Designing an antibody Fv against a Bacteroidota helix-turn-helix protein

The target is a helix-turn-helix domain-containing protein from Bacteroidota: MELLNHQNVTKRDLLNFGNLLLAEFKSISNEEEKTAQWLKSSEVRKLLKISPGTLQNLRINGTLHYTRVGGIIYYKYDDIKKLLEM

The starting binder is an antibody Fv: VH: EVQLLESGGGLVQPGGSLRLSCAASGFDFVTARQSWVRQAPGKGLEWVSSIKKLDGSTYYADSVKGRFTISRDNSKNTLYLQMNSLRAEDTAVYYCARYVVNFDKGLKYEWVWGQGTTVTVSS VL: QAVLTQPASLSASPGASASLTCTLRSGINVGSYYIYWYQQKPGSPPQYLLRYKSDSNKQQGSGVPSRFSGSKDASANAGILLISGLQSEDEADYYCMIKHNNKEVFGGGTKLTVL

The site is largely hydrophobic, built around target L47, L48, I50, L58, L83 and L84. It also takes in target Y77, polar residues such as K49, T54 and K81, and the end of the target chain, E85 and M86. Residues are numbered sequentially along each chain, not by an antibody numbering scheme.

All structures and binding outcomes here are computed predictions, not laboratory measurements. Each variant is made from and compared with the parent, the best design so far.

1. Does replacing D with F at heavy-chain position 55, in CDR-H2, reduce the binder's affinity? Result: No, predicted affinity stays about the same. D55 only grazes target Y77, whereas F55 rests against target Y77 and K34. The pose also shifts, and among other changes heavy-chain K52 trades its salt bridge with target E85 for contact with target M86. The gains and losses may cancel, and the parent is kept.

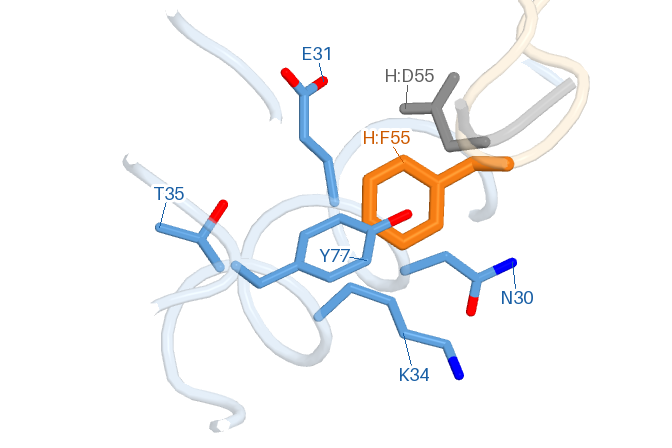
Heavy-chain D to F at position 55 near target K34 and Y77, with the old binder laid onto the new pose, the old side chain gray, the new one orange and target residues blue. Each close-up shows one of several predicted models, with close polar atoms joined by dashes; some don't hold up in repeat predictions, and the text doesn't count them.

2. What consequence does L to R at heavy-chain position 54, in CDR-H2, have for binding? Result: Predicted binding becomes far weaker. L54 nestles among target L47, Y77, K81 and L84, while the variant cannot be placed reliably on the target. A long, positive side chain probably suits neither the hydrophobic surface nor the nearby lysine. L54 stays.

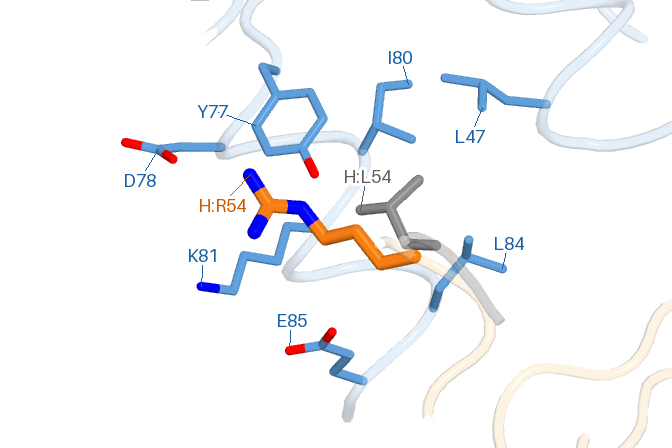
Heavy-chain L to R at position 54, laid onto the parent's pose, with target L47, Y77, K81 and L84.

3. Does K to F at light-chain position 99, in CDR-L3, leave binding unchanged? Result: No, predicted binding goes down. K99 hydrogen-bonds to the backbone of target E85 and M86, and with F99 the pose is uncertain. A rigid, nonpolar ring may fit the end of the target chain less well than a flexible, charged lysine. The replacement is dropped.

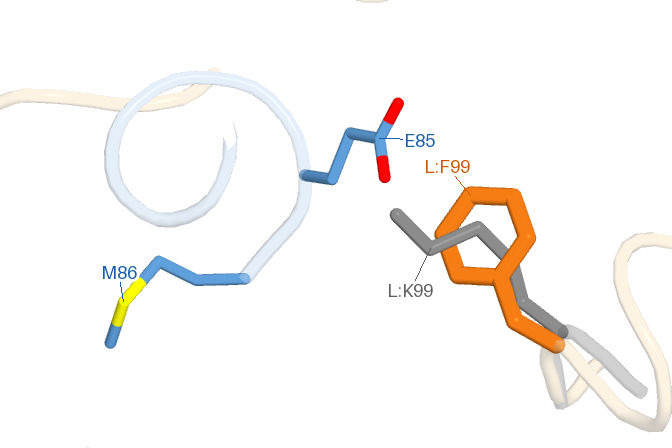
Light-chain K to F at position 99, beside target E85 and M86.

4. Does D to E at heavy-chain position 55 reduce affinity? Result: No, it raises predicted affinity. Glutamate keeps the charge but is one carbon longer, and it turns a marginal contact with target Y77 into a hydrogen bond. Elsewhere, heavy-chain K53 no longer sits near the like charge of target K49, and heavy-chain L107 leaves target T63. The longer polar reach, the eased repulsion or both may help. This variant becomes the parent.

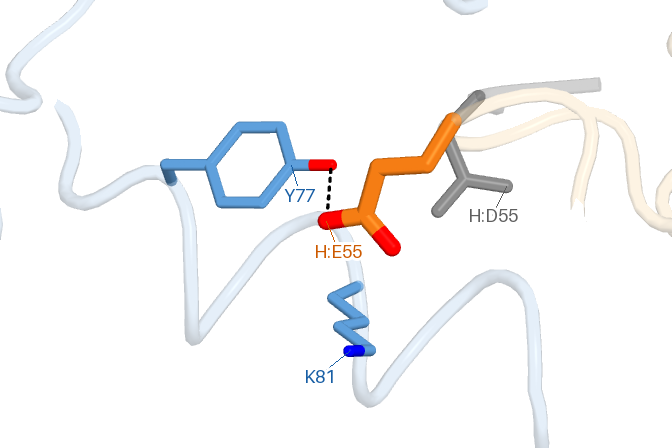
Heavy-chain D to E at position 55, beside target Y77 and K81.

5. What does F to Y at heavy-chain position 103, in CDR-H3, do to binding? Result: Modelled binding becomes far weaker. F103 lies against target L48, I50, L58 and L84, and the tyrosine variant has no dependable pose. The only addition is a hydroxyl, which is probably costly to bury among side chains that offer it no hydrogen bond and perhaps no room. F103 stays.

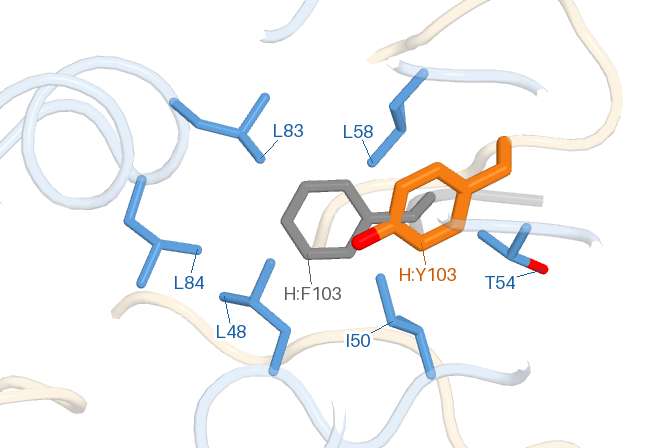
Heavy-chain F to Y at position 103, among target L48, I50, L58 and L84.

6. Is binding unchanged by V to M at heavy-chain position 30 (CDR-H1), Y to T at heavy-chain position 109 (CDR-H3) and K to L at light-chain position 99? Result: No, predicted binding falls sharply. M30 keeps the valine's contacts with target L48 and L84. The short T109 loses the tyrosine's hydrogen bond to the target L83 backbone and its packing against target L83 and M86. Light-chain L99 touches target M86 but cannot bond to the target E85 backbone, and heavy-chain K52 loses its salt bridge as several residues turn toward target M86. The lost polar contacts may matter, but no single replacement can be blamed. None is kept.

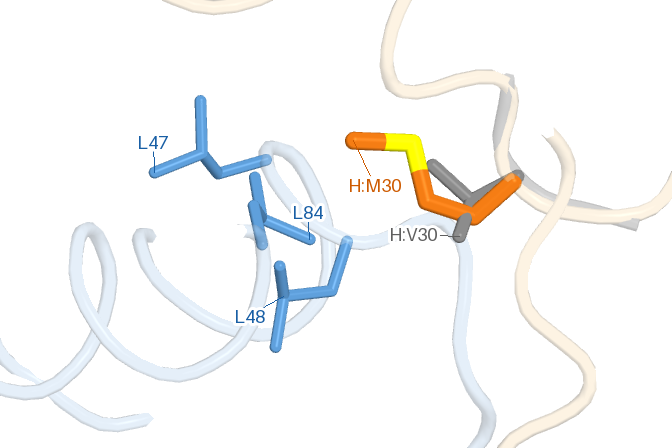
Heavy-chain V to M at position 30, with the old binder laid onto the new pose, near target L47, L48 and L84.

7. Is affinity reduced by E to D at heavy-chain position 55, L to G at heavy-chain position 107 (CDR-H3) and N to S at light-chain position 101 (CDR-L3)? Result: Yes, predicted affinity drops greatly. In the parent, E55 bonds to target Y77, L107 leans on target L83, and light-chain N101 makes no lasting contact. The variant's pose is too uncertain to read. It undoes the earlier gain at position 55, and glycine may also loosen CDR-H3, but these effects cannot be separated. The parent stands.

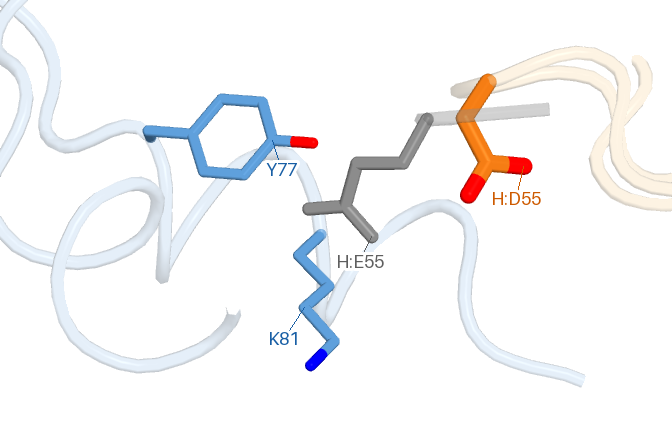
Heavy-chain E to D at position 55, beside target Y77 and K81.

8. What follows for binding from three heavy-chain replacements, K to F at position 53 (CDR-H2), E to D at position 55 and Y to L at position 99 (CDR-H3)? Result: Computed binding becomes far weaker. K53 rests on target L47, whereas F53 only brushes target L47 and K49. D55 loses the hydrogen bond to target Y77, and L99 gives up both the tyrosine's packing and its backbone hydrogen bond at target M86. Contact thins at all three positions, so the cost may be shared. The variant is set aside.

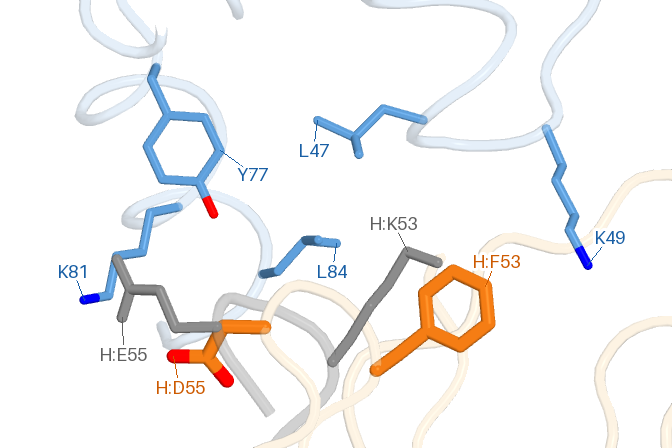
Heavy-chain E to D at position 55 and K to F at position 53, with target L47, K49, Y77 and K81.

9. Does V to F at heavy-chain position 101, in CDR-H3, leave binding unchanged? Result: No, predicted binding goes down steeply. V101 only just reaches target L84, which might suggest space to fill, yet the variant finds no convincing pose. The ring probably crowds the interface or disturbs the shape of the loop. V101 stays.

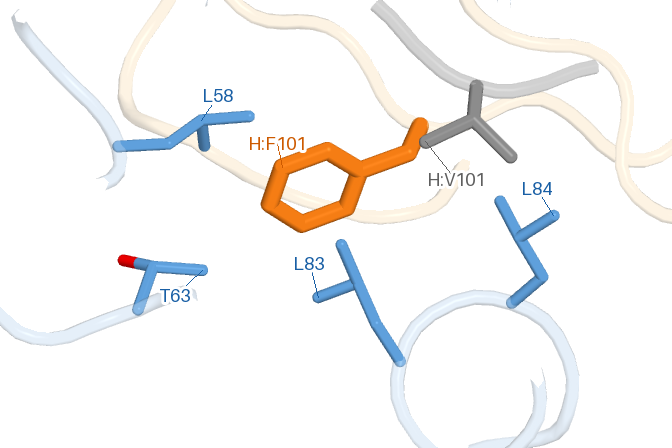
Heavy-chain V to F at position 101, near target L58, T63, L83 and L84.

10. Does K to S at heavy-chain position 53 reduce affinity? Result: No, predicted affinity is left much as it is. The small serine loses the lysine's contact with target L47, and the hydrogen bond from heavy-chain E55 to target Y77 also disappears. Neither seems essential here, which cautions against crediting that bond alone for the gain in variant 4. The parent is kept.

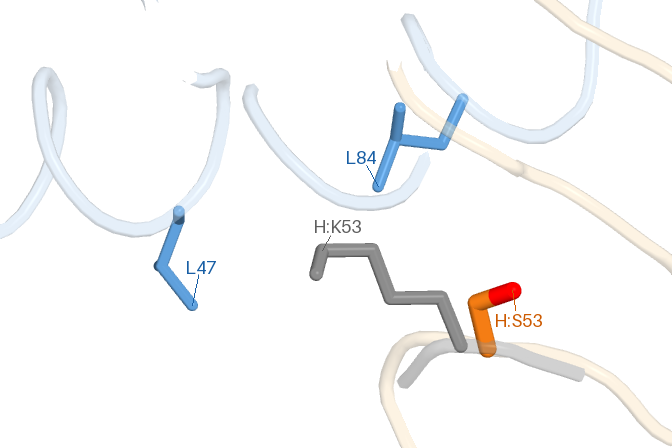
Heavy-chain K to S at position 53, near target L47 and L84.

11. How is binding affected by Y to F at heavy-chain position 99, V to T at heavy-chain position 100 (both CDR-H3) and N to D at light-chain position 57 (CDR-L2)? Result: Predicted binding becomes stronger. Lacking the hydroxyl, F99 loses the hydrogen bond to the target M86 backbone and only skims target L84 and M86. The other two positions make no stable target contact before or after, and light-chain K99 loses its bond to the target E85 backbone. The contacts do not explain the gain. All three replacements pass into the new parent.

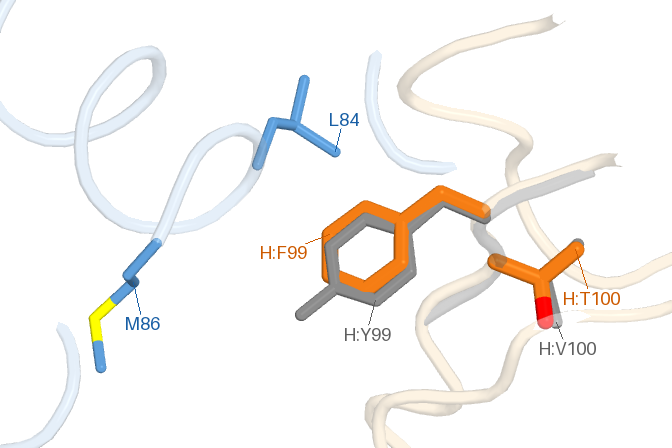
Heavy-chain Y to F at position 99 and V to T at position 100, with target L84 and M86.

12. Does K to Y at heavy-chain position 53 leave binding unchanged? Result: Yes, modelled binding is about the same. Where K53 simply lies against target L47, Y53 hydrogen-bonds to that residue's backbone and packs against target L84. Light-chain Y34, however, loses its packing with target M86, which may offset the new contacts. The parent does not change.

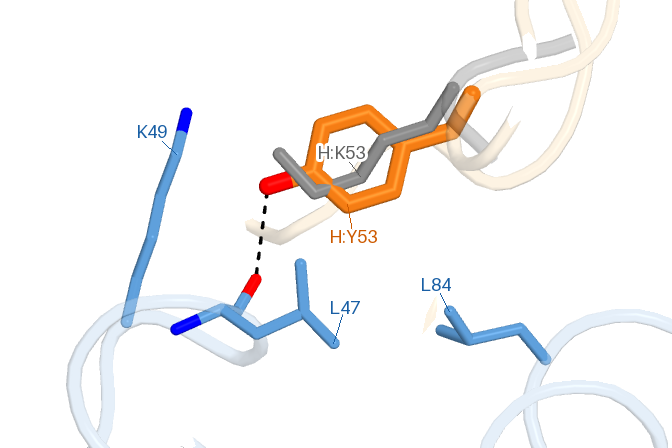
Heavy-chain K to Y at position 53, near target L47, K49 and L84.

13. Do K to E at heavy-chain position 52 (CDR-H2), K to Y at heavy-chain position 53 and K to R at light-chain position 103 (CDR-L3) reduce affinity? Result: No, they raise predicted affinity. E52 gives up the lysine's salt bridge with target E85, and light-chain position 103 has no steady contact either way. Y53 bonds to the target L47 backbone and lies against target L47 and L84. Heavy-chain V101 now settles on target L84, while target M86 gains heavy-chain R33 and W111 as partners and loses heavy-chain Y109 and light-chain Y34 and R51. Since Y53 alone makes little difference, the gain probably needs at least one of the other replacements, perhaps through this repacking. This variant becomes the parent.

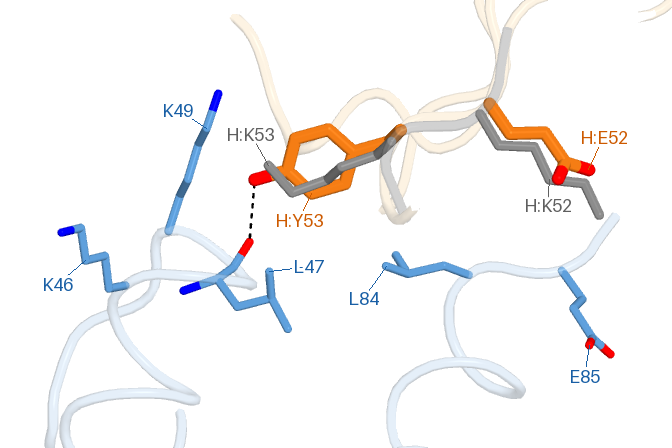
Heavy-chain K to Y at position 53 and K to E at position 52, with target L47, K49, L84 and E85.

14. What happens to binding with V to Y at heavy-chain position 101, Y to W at heavy-chain position 109 and Y to N at light-chain position 36 (CDR-L1)? Result: Predicted binding becomes far weaker. In the parent, V101 meets target L84, Y109 bonds to the target L83 backbone, and light-chain Y36 rests on target M86. No reliable pose emerges for the variant. An aromatic ring at position 101 may crowd the site, as suspected in variant 9, though the other replacements could contribute. All are dropped.

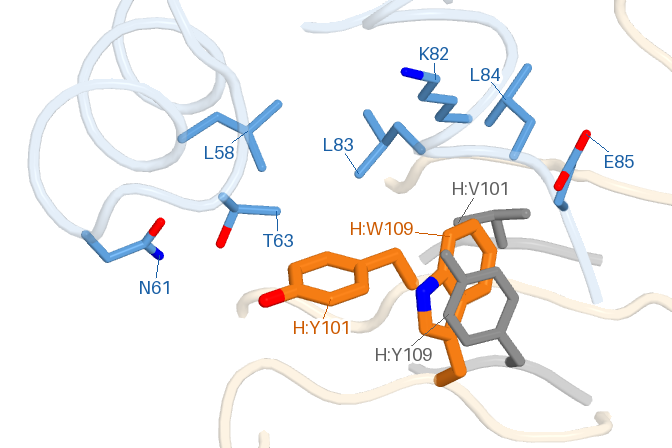
Heavy-chain Y to W at position 109 and V to Y at position 101, with target L58, T63, L83 and L84.

15. Is binding unchanged by V to D at heavy-chain position 30, A to W at heavy-chain position 32 (both CDR-H1) and Y to I at light-chain position 34 (CDR-L1)? Result: No, computed binding goes down. V30 packs against target L48 and K49, whereas D30 only grazes K49. W32 keeps the alanine's contact with target L84, and light-chain position 34 remains at the fringe of target M86. Heavy-chain Y53 loses its bond to the target L47 backbone. Putting a charge in place of a hydrophobic contact is a plausible cause, but it is not tested alone. The parent stands.

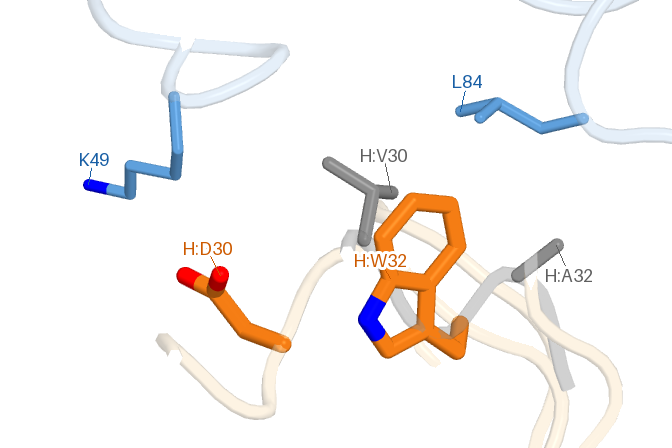
Heavy-chain V to D at position 30 and A to W at position 32, with the old binder laid onto the new pose, near target K49 and L84.

16. Does F to L at heavy-chain position 103 reduce affinity? Result: Yes, it reduces predicted affinity. F103 spans target L48, I50, L58, L83 and L84, while L103 reaches only L48 and I50. Heavy-chain V30 also exchanges target K49 for target L84. Leucine has suitable chemistry but appears too small to cover the patch, so F103 stays.

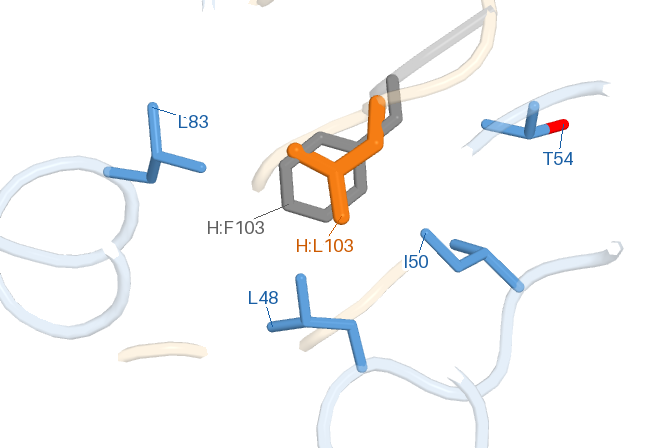
Heavy-chain F to L at position 103, with the old binder laid onto the new pose, near target L48, I50, T54 and L83.

The best design overall is variant 13, which has a confidently modelled interface and is predicted to bind far better than the start. Its heavy chain carries K to E at position 52, K to Y at 53, D to E at 55, Y to F at 99 and V to T at 100. Its light chain carries N to D at position 57 and K to R at 103.

Its sequence is: VH: EVQLLESGGGLVQPGGSLRLSCAASGFDFVTARQSWVRQAPGKGLEWVSSIEYLEGSTYYADSVKGRFTISRDNSKNTLYLQMNSLRAEDTAVYYCARFTVNFDKGLKYEWVWGQGTTVTVSS VL: QAVLTQPASLSASPGASASLTCTLRSGINVGSYYIYWYQQKPGSPPQYLLRYKSDSDKQQGSGVPSRFSGSKDASANAGILLISGLQSEDEADYYCMIKHNNREVFGGGTKLTVL

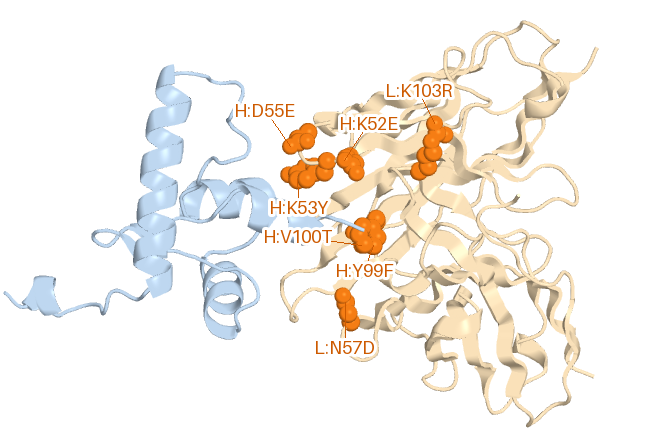
The whole final complex, with the target pale blue, the binder pale orange and the side chains that differ from the start as orange spheres.

Against this target, the predictions favor a closely fitted hydrophobic core. Heavy-chain F103 covers the patch around target L48, I50 and L58, heavy-chain L54 sits among target L47, K81 and L84, and the compact heavy-chain V101 meets target L84. They disfavor a hydroxyl or a smaller side chain at heavy-chain position 103, arginine at 54 and an aromatic ring at 101.

Around that core, the predictions favor glutamate over aspartate at heavy-chain position 55, facing target Y77, and lysine over phenylalanine at light-chain position 99, beside target M86. The best design also surrounds target M86 with side chains from both chains, keeps heavy-chain V30 on target L48 and bonds heavy-chain Y109 to the target L83 backbone, though the last two are tested only in combination. Heavy-chain position 53 tolerates lysine, serine or tyrosine, and the salt bridge to target E85 can be given up. Extra contacts at the rim do not by themselves improve predicted binding, so the favored course is to preserve the core and vary its surroundings.